Substitutions in a minibinder against a PB1 domain-containing protein

The target was a PB1 domain-containing protein from Clupeocephala.

Target sequence: LINSFSSYLCVYLFVRLCSHVYLCVPSQFGAEFRRFSLDRSKPGRFDEFYGLLQHVHRIPNVELLVGYADVHGDLLPINNDDNYHKAISTASPLLRLFLQRKGKHRGSV

Starting minibinder sequence: MELLFSKIIYIEGDPDARAIVEMYLYEDDGEEYVIFFIYIIRNGKEIFTLEIVRKAKYYSEKKFKDVIDNARDLAKIL

Backbone model:
């Protein structure tokens, strides 16, 4: 499986980053994979999280659509405090993010 | 994994904050990766960790400098 890297790295990050206090947040934008820690006990507001994502990925002037995969594999949005907190509360031990540049739509008329 | 580099970044004007950057070489199934870890330390406690993975063939000195700048910026805002 070409994804053995991803599987082993998830376990490694879980030991290093994820605890019952911190979530491991895999986040991909473009050609790079980034994973960071998030404090479950102090999730903060969505706008703070959104800014953090822009800093983590070094894209401060890029508008993003943010989503996550739930435990069933369904893609759900993160775009306000309510669904951000839902994502945090239901994710364990990973919060897997999917980022897309807003307006990145290949379709045309 | 093999540690290739480690650096502590101090934040001018903020003695309670710093970043630690580690760079590793990792091989899996014939493909080499460069892995960066950024640890943000405030008041002696690790408060944030970021991992960045890139295939070694796409690694460059520019990417290294970007990661260092990334770590410095994160230490200032967290």
């Amino acid at each position: 499986l070409i994804n053995s890297f991803s599987s082993y790295l998830c376990v490694y990050l879980f030991v290093r980053l994820c605890s019952h206090v911190y979530l491991c947040v895999p986040s991909q934008f473009g050609a790079e994979f980034r994973r960071f820690s998030l404090d479950r006990s102090k999730p903060g507001r969505f706008d703070e999280f959104y800014g953090l994502l822009q800093h983590v990925h070094r894209i401060p002037n890029v508008e993003l659509l943010v989503g996550y995969a739930d435990v069933h594999g369904d893609l759900l949005p993160i775009n306000n405090d309510d669904n951000y907190h839902k994502a945090i509360s239901t994710a364990s031990p990973l919060l897997r993010l999917f980022l897309q540049r807003k307006g990145k739509h290949r379709g045309s008329v | 994994m093999e540690l290739l580099f480690s650096k502590i970044i101090y934040i001018e004007g903020d003695p309670d904050a710093r970043a630690i950057v580690e760079m590793y070489l990792y091989e899996d199934d014939g493909e080499e990766y460069v892995i960066f870890f950024i640890y943000i330390i405030r008041n002696g406690k690790e408060i944030f960790t970021l991992e960045i993975v890139r295939k070694a063939k796409y690694y460059s000195e520019k990417k290294f400098k970007d990661v260092i700048d990334n770590a410095r910026d994160l230490a200032k805002i967290l």

All structures and binding effects described here were predicted by computation, and none was measured.

For the I52→V + D73→W mutant, binding was expected to be weaker than that of the parent sequence, here the starting design. In the parent, I52 on the binder's fourth strand lay against target R34, and D73 on its helix formed a salt bridge with target R58. Valine shortened the first side chain and tryptophan removed the charge of the second. The mutant could not be placed reliably on the target, and either substitution could have been responsible.

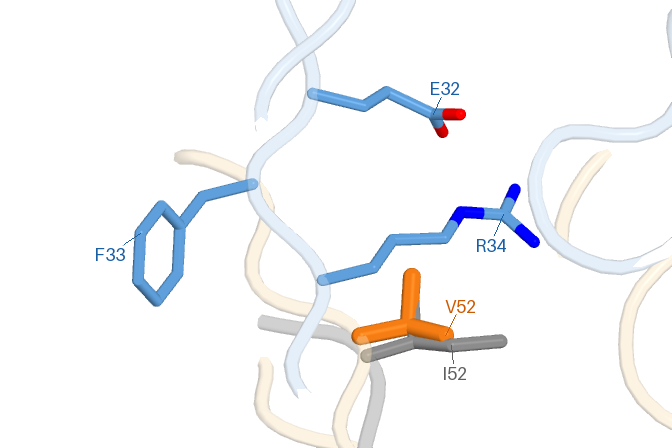
The I52→V site near target E32, F33 and R34, with the old side chain in gray, the new one in orange and target residues in blue. These views use one predicted model apiece and draw its polar contacts as dashes; the discussion ignores those that don't recur across predictions.

The V53→E mutant was predicted to bind the target far more avidly than the parent sequence. V53, also on the fourth strand, had rested against target F5 and made a backbone hydrogen bond with target F33. Glutamate gave these up for a salt bridge with target R35. Elsewhere, binder Y33 lost contact with target F5, binder F37 left target Y12, and binder N70 lost a hydrogen bond to target R34. A carboxylate near the arginine plausibly outweighed those losses, and this mutant became the parent sequence.

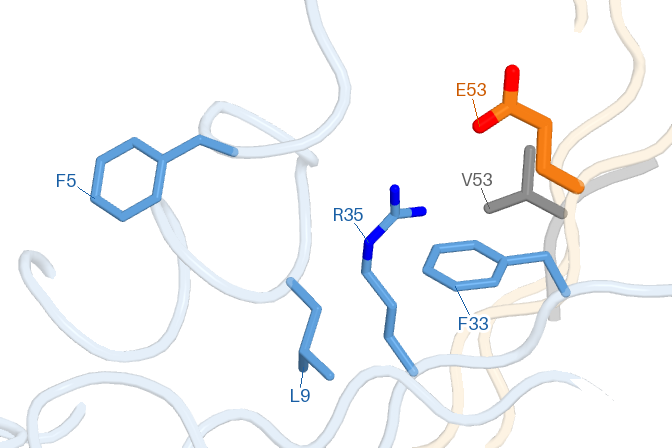
V53→E with target F5, L9, F33 and R35.

F37→Y seemed to diminish predicted affinity and was not kept. In the new parent, F37 on the binder's third strand lay against Y8 of a target helix, whereas tyrosine met L9 and L13 of that helix. The added hydroxyl may have been poorly suited to these leucines, which have no side-chain groups for hydrogen bonding.

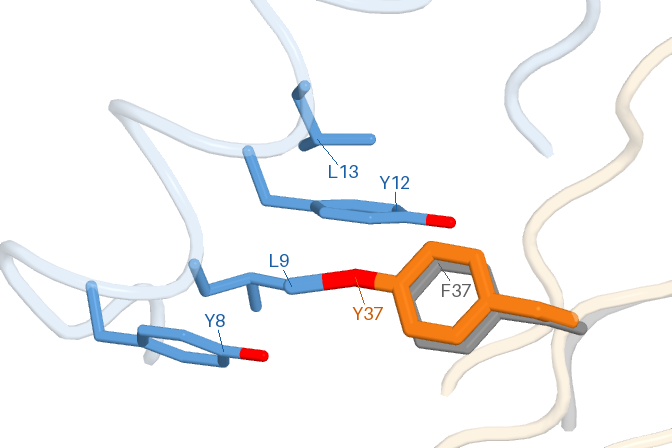
F37→Y with target Y8, L9, Y12 and L13.

In the model, binding after I35→F moved downward relative to the parent sequence. I35, on the same strand, had also touched target Y8. Phenylalanine contacted target C10 instead, and binder E53 gained a backbone hydrogen bond with target F33. The larger ring may have fitted less well against the helix, although the contacts gave no clear reason for the decline. Isoleucine was retained.

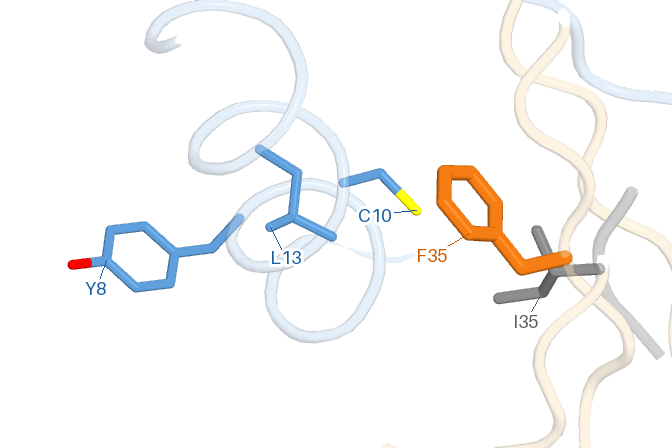
I35→F with target Y8, C10 and L13.

For the D66→E mutant, expected binding was on par with that of the parent sequence. D66 on the binder's helix had formed a salt bridge with R58 in a target loop. Glutamate kept the negative charge but only grazed the arginine. That particular salt bridge therefore appeared to contribute little in this background, and the parent was unchanged.

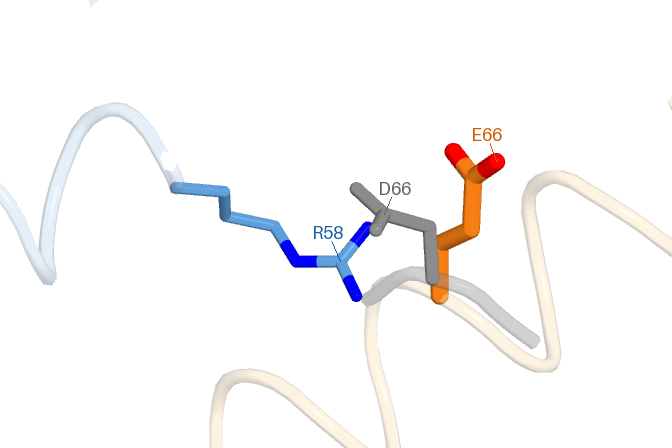
D66→E with target R58.

The Y39→W + E51→W mutant was predicted to bind less avidly than the parent sequence. On the third strand, Y39 had lain against target Y12, while W39 reached target R16 and L17. On the fourth strand, E51 had made hydrogen bonds to target S7 and the backbone of L9, as well as a salt bridge with target R35. W51 lost these interactions, though it kept the backbone bond to R35 and lay against L9, L13 and R35. Binder D28 also gained contact with target F5. The new packing perhaps failed to repay the lost polar interactions, but the two substitutions could not be judged separately. Neither was kept.

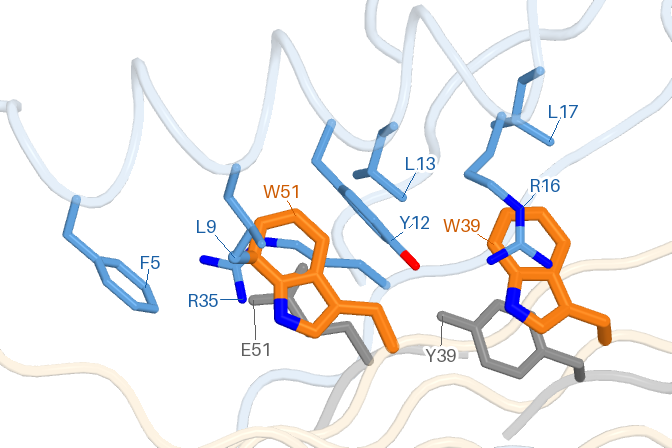
Y39→W + E51→W with target F5, L9, Y12, L13, R16, L17 and R35.

E53→L seemed to lower affinity in the model. The salt bridge with target R35 disappeared, and leucine behaved much as the original valine had, touching target F5 and bonding through its backbone to target F33. The binder shifted, with its Y39 meeting target R16 and its N70 forming hydrogen bonds to target R34 and the backbone of H55. Both hydrophobic residues had now fared worse than glutamate despite making that backbone bond, which suggested a preference for an acidic side chain here. E53 stayed.

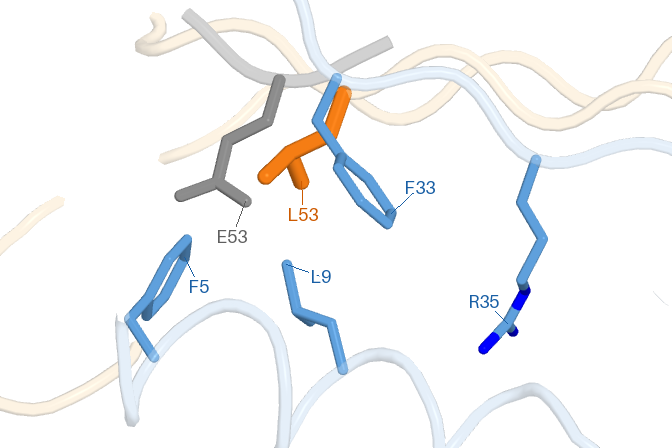
E53→L with target F5, L9, F33 and R35.

Modelled binding after L50→D fell far below that of the parent sequence, and the mutant was discarded. L50, on the fourth strand, had nestled against R34 and F36 of a target strand and V56 of a target helix. With aspartate, no dependable arrangement of the complex emerged. Burying a charge against phenylalanine and valine was probably too costly, even with an arginine nearby.

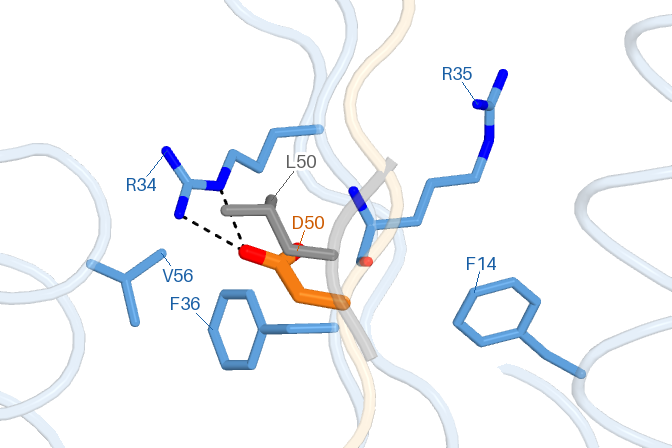
L50→D with target F14, R34, R35, F36 and V56.

For the K63→Y mutant, binding was expected to be stronger than the parent's. K63 on the binder's helix had formed a salt bridge with target E32, but it also held a positive charge close to target R34. Tyrosine made only glancing contact with R34. Binder L50 also lost contact with target V56, and binder D66 lost its salt bridge with target R58. With so little new contact, relief of charge repulsion was a likelier explanation than any particular fit of the ring. This mutant became the parent sequence.

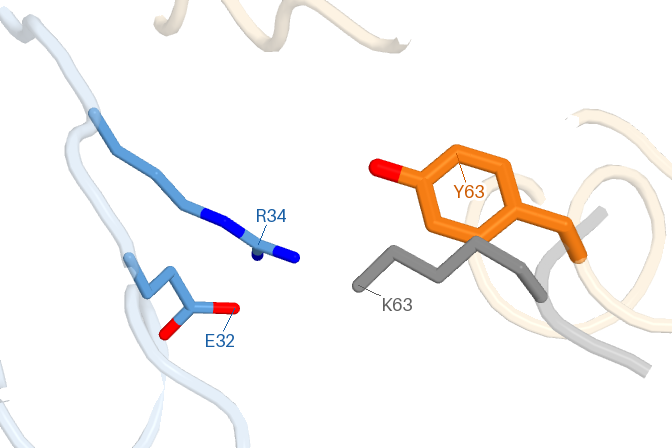
K63→Y with target E32 and R34.

The I35→T + E46→T mutant was predicted to bind less avidly than this parent. Neither isoleucine nor threonine at binder position 35 made a consistent contact with the target. E46 on the fourth strand had formed a salt bridge with target R16, whereas T46 merely brushed target L17 and Y22. Loss of the charge pair was the visible cost, but a more polar residue at position 35 could also have affected the binder's own sheet. The pair was not kept.

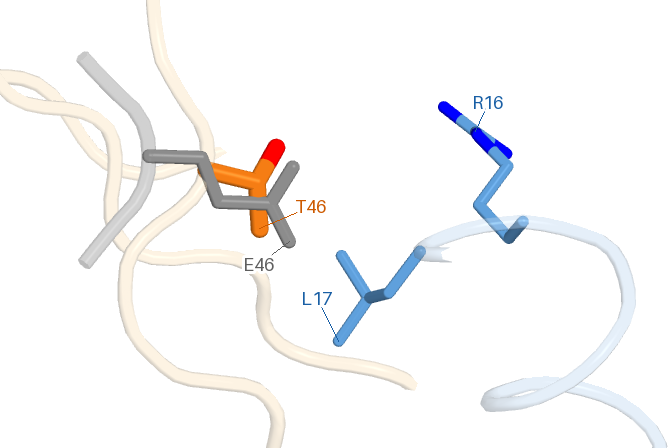
The E46→T site with target R16 and L17.

L74→Q seemed to diminish predicted affinity greatly. L74 on the binder's helix had only lightly touched target L52, H55 and V56, yet the glutamine mutant had no reliable placement on the target. Such light contact did not by itself explain so large an effect. The leucine may have helped to hold the binder's helix against its sheet beside this largely nonpolar patch, a role ill suited to a polar side chain. L74 was retained.

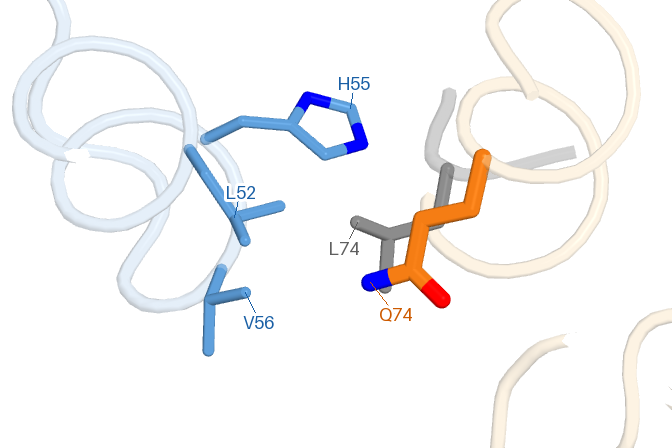
L74→Q with target L52, H55 and V56.

In the model, binding after F48→M + L74→E moved sharply downward, and the position of the binder became uncertain. F48 on the fourth strand had lain against target F36 and L52, adjoining the patch touched by binder L74. Methionine replaced a rigid ring with a flexible chain, and glutamate brought a charge to the patch. The result agreed with a need for a nonpolar residue at position 74, but left the effect of methionine alone unknown. The parent was unchanged.

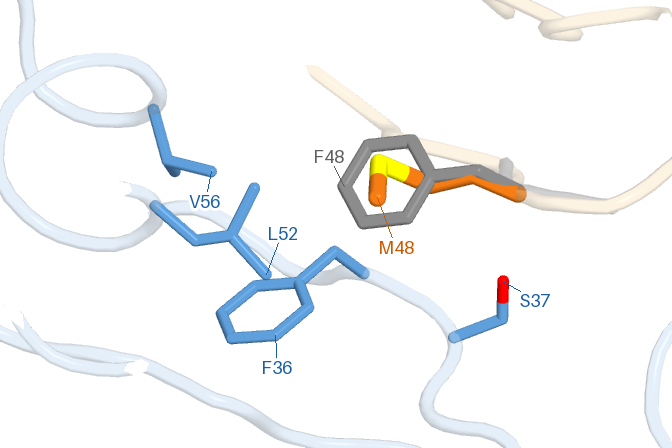
The F48→M site, with the mutant overlaid on the parent's pose, near target F36, S37, L52 and V56.

For the I52→W + D66→E mutant, binding was expected to be stronger than that of the parent sequence. Like isoleucine, W52 lay against target R34, but it offered a broad aromatic face of the kind that suits arginine. E66 formed a salt bridge with target R58, which D66 had only grazed in this parent. Binder Y39 gained a hydrogen bond to target R16, and binder T49 and L50 gained contacts with target L13 and V56, respectively. Binder E51 and D73 lost their salt bridges with target R35 and R58. D66→E had earlier been about neutral, but in a different background and without this salt bridge, so the gain could not be assigned to tryptophan alone. Both substitutions entered the parent sequence.

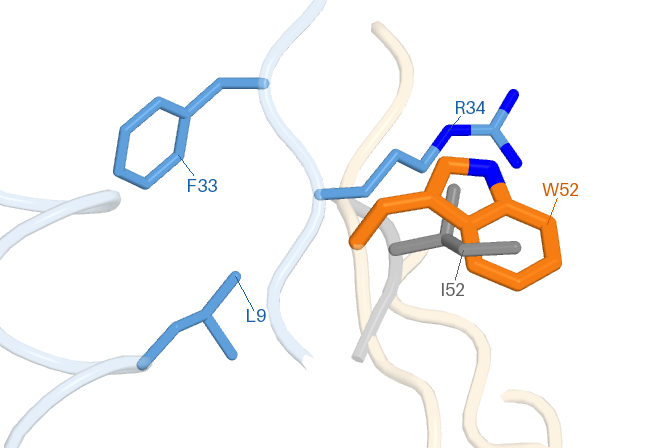
The I52→W site with target L9, F33 and R34.

The Y39→F + L50→P mutant was predicted to bind far less avidly than the new parent, and it yielded no trustworthy complex. Y39 had lain against target R16 and formed a hydrogen bond to it, which the phenylalanine side chain could not supply. L50 had contacted target R34, F36 and V56, and it sat between binder T49 and E51, whose backbones paired with target S37 and R35. Proline lacks an amide hydrogen and tends to distort strands, so it was a plausible cause, although its effect was not isolated. Neither substitution was kept.

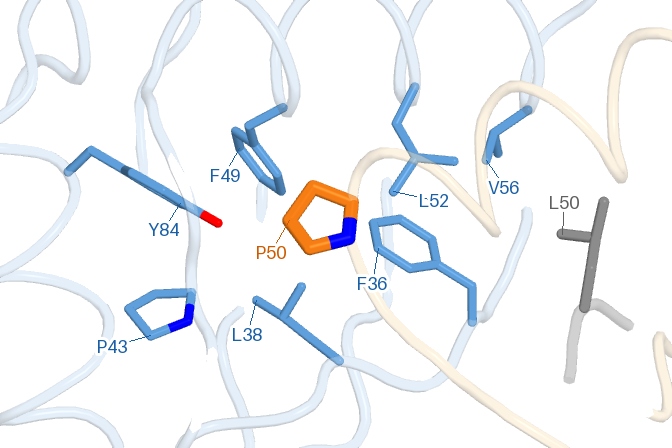
The L50→P site, with the mutant overlaid on the parent's pose, near target F36, L38, F49, L52 and V56.

W52→I + E53→G seemed to reduce modelled affinity severely, leaving the binder without a well-defined position. W52 had covered target R34, while E53 in this parent lay against target F5 and L9 rather than forming its earlier salt bridge. The mutant removed both the ring and the glutamate side chain. Because earlier parents had accommodated isoleucine, suspicion fell more on glycine, which can also loosen a strand, but glycine was not tested alone. The parent was retained.

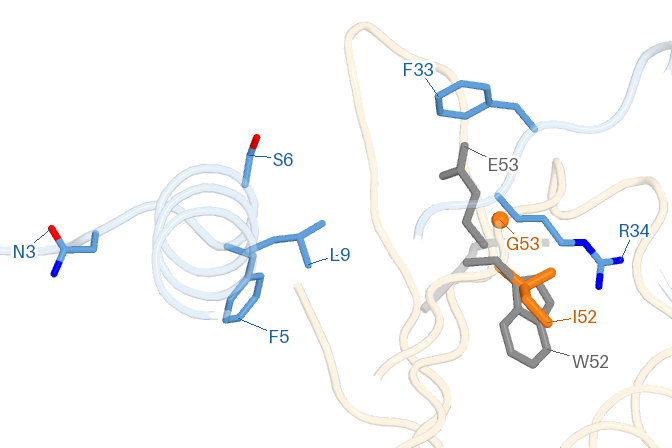
W52→I + E53→G with target F5, L9, F33 and R34.

Predicted binding after E51→K + N70→Y dropped far below that of the parent sequence, and this mutant too could not be placed with confidence. E51 had lain against target L9, L13 and R35, pairing with the backbone of R35. N70 on the binder's helix had touched target R58 and formed a hydrogen bond to the backbone of target H55. Lysine may have been repelled by R35, and tyrosine may have been too bulky to take over from asparagine. Their contributions could not be separated, and neither was kept.

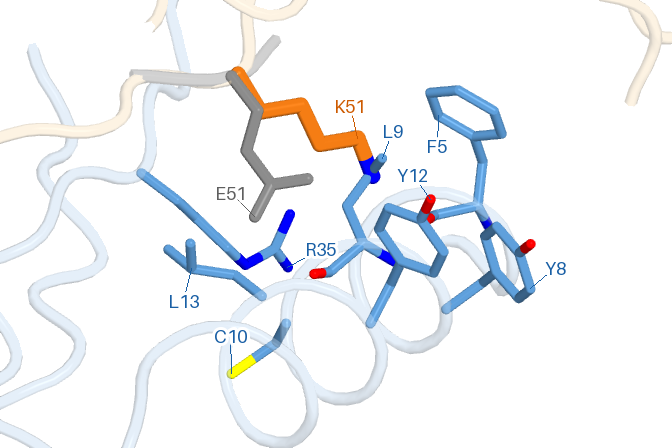
The E51→K site, with the mutant overlaid on the parent's pose, near target F5, L9, L13 and R35.

The best design thus carried I52→W + V53→E + K63→Y + D66→E. It was predicted to bind far better than the starting design, with a confidently modelled interface.

Final minibinder sequence: MELLFSKIIYIEGDPDARAIVEMYLYEDDGEEYVIFFIYIIRNGKEIFTLEWERKAKYYSEKYFKEVIDNARDLAKIL

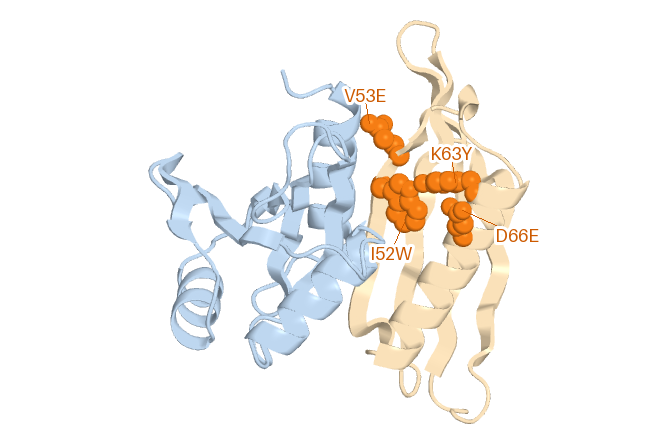
The whole final complex, with the target in pale blue, the binder in pale orange and the side chains that differ from the start as orange spheres.

Overall, the predictions favored a binder whose fourth strand paired with the target's backbone, through T49 with target S37 and E51 with target R35. Hydrophobic side chains at binder positions 48, 50 and 74, joined by I77 and L78, suited the patch around target F36, L52, H55 and V56. Along the target helix bearing F5, L9, Y12 and R16, the best design retained I35, F37 and Y39. Around the target's arginines, the predictions favored acidic or aromatic partners: glutamate at 53 most clearly, tyrosine over lysine at 63, and tryptophan at 52 together with glutamate at 66.

The predictions disfavored aspartate at binder position 50, polar residues at 74, larger side chains at 35 and 37, and aliphatic residues at 53. Evidence from paired substitutions was less direct, but it argued for keeping E46, E51 and N70, for keeping proline and glycine out of the pairing strand, and against placing positive charge beside the target's arginines.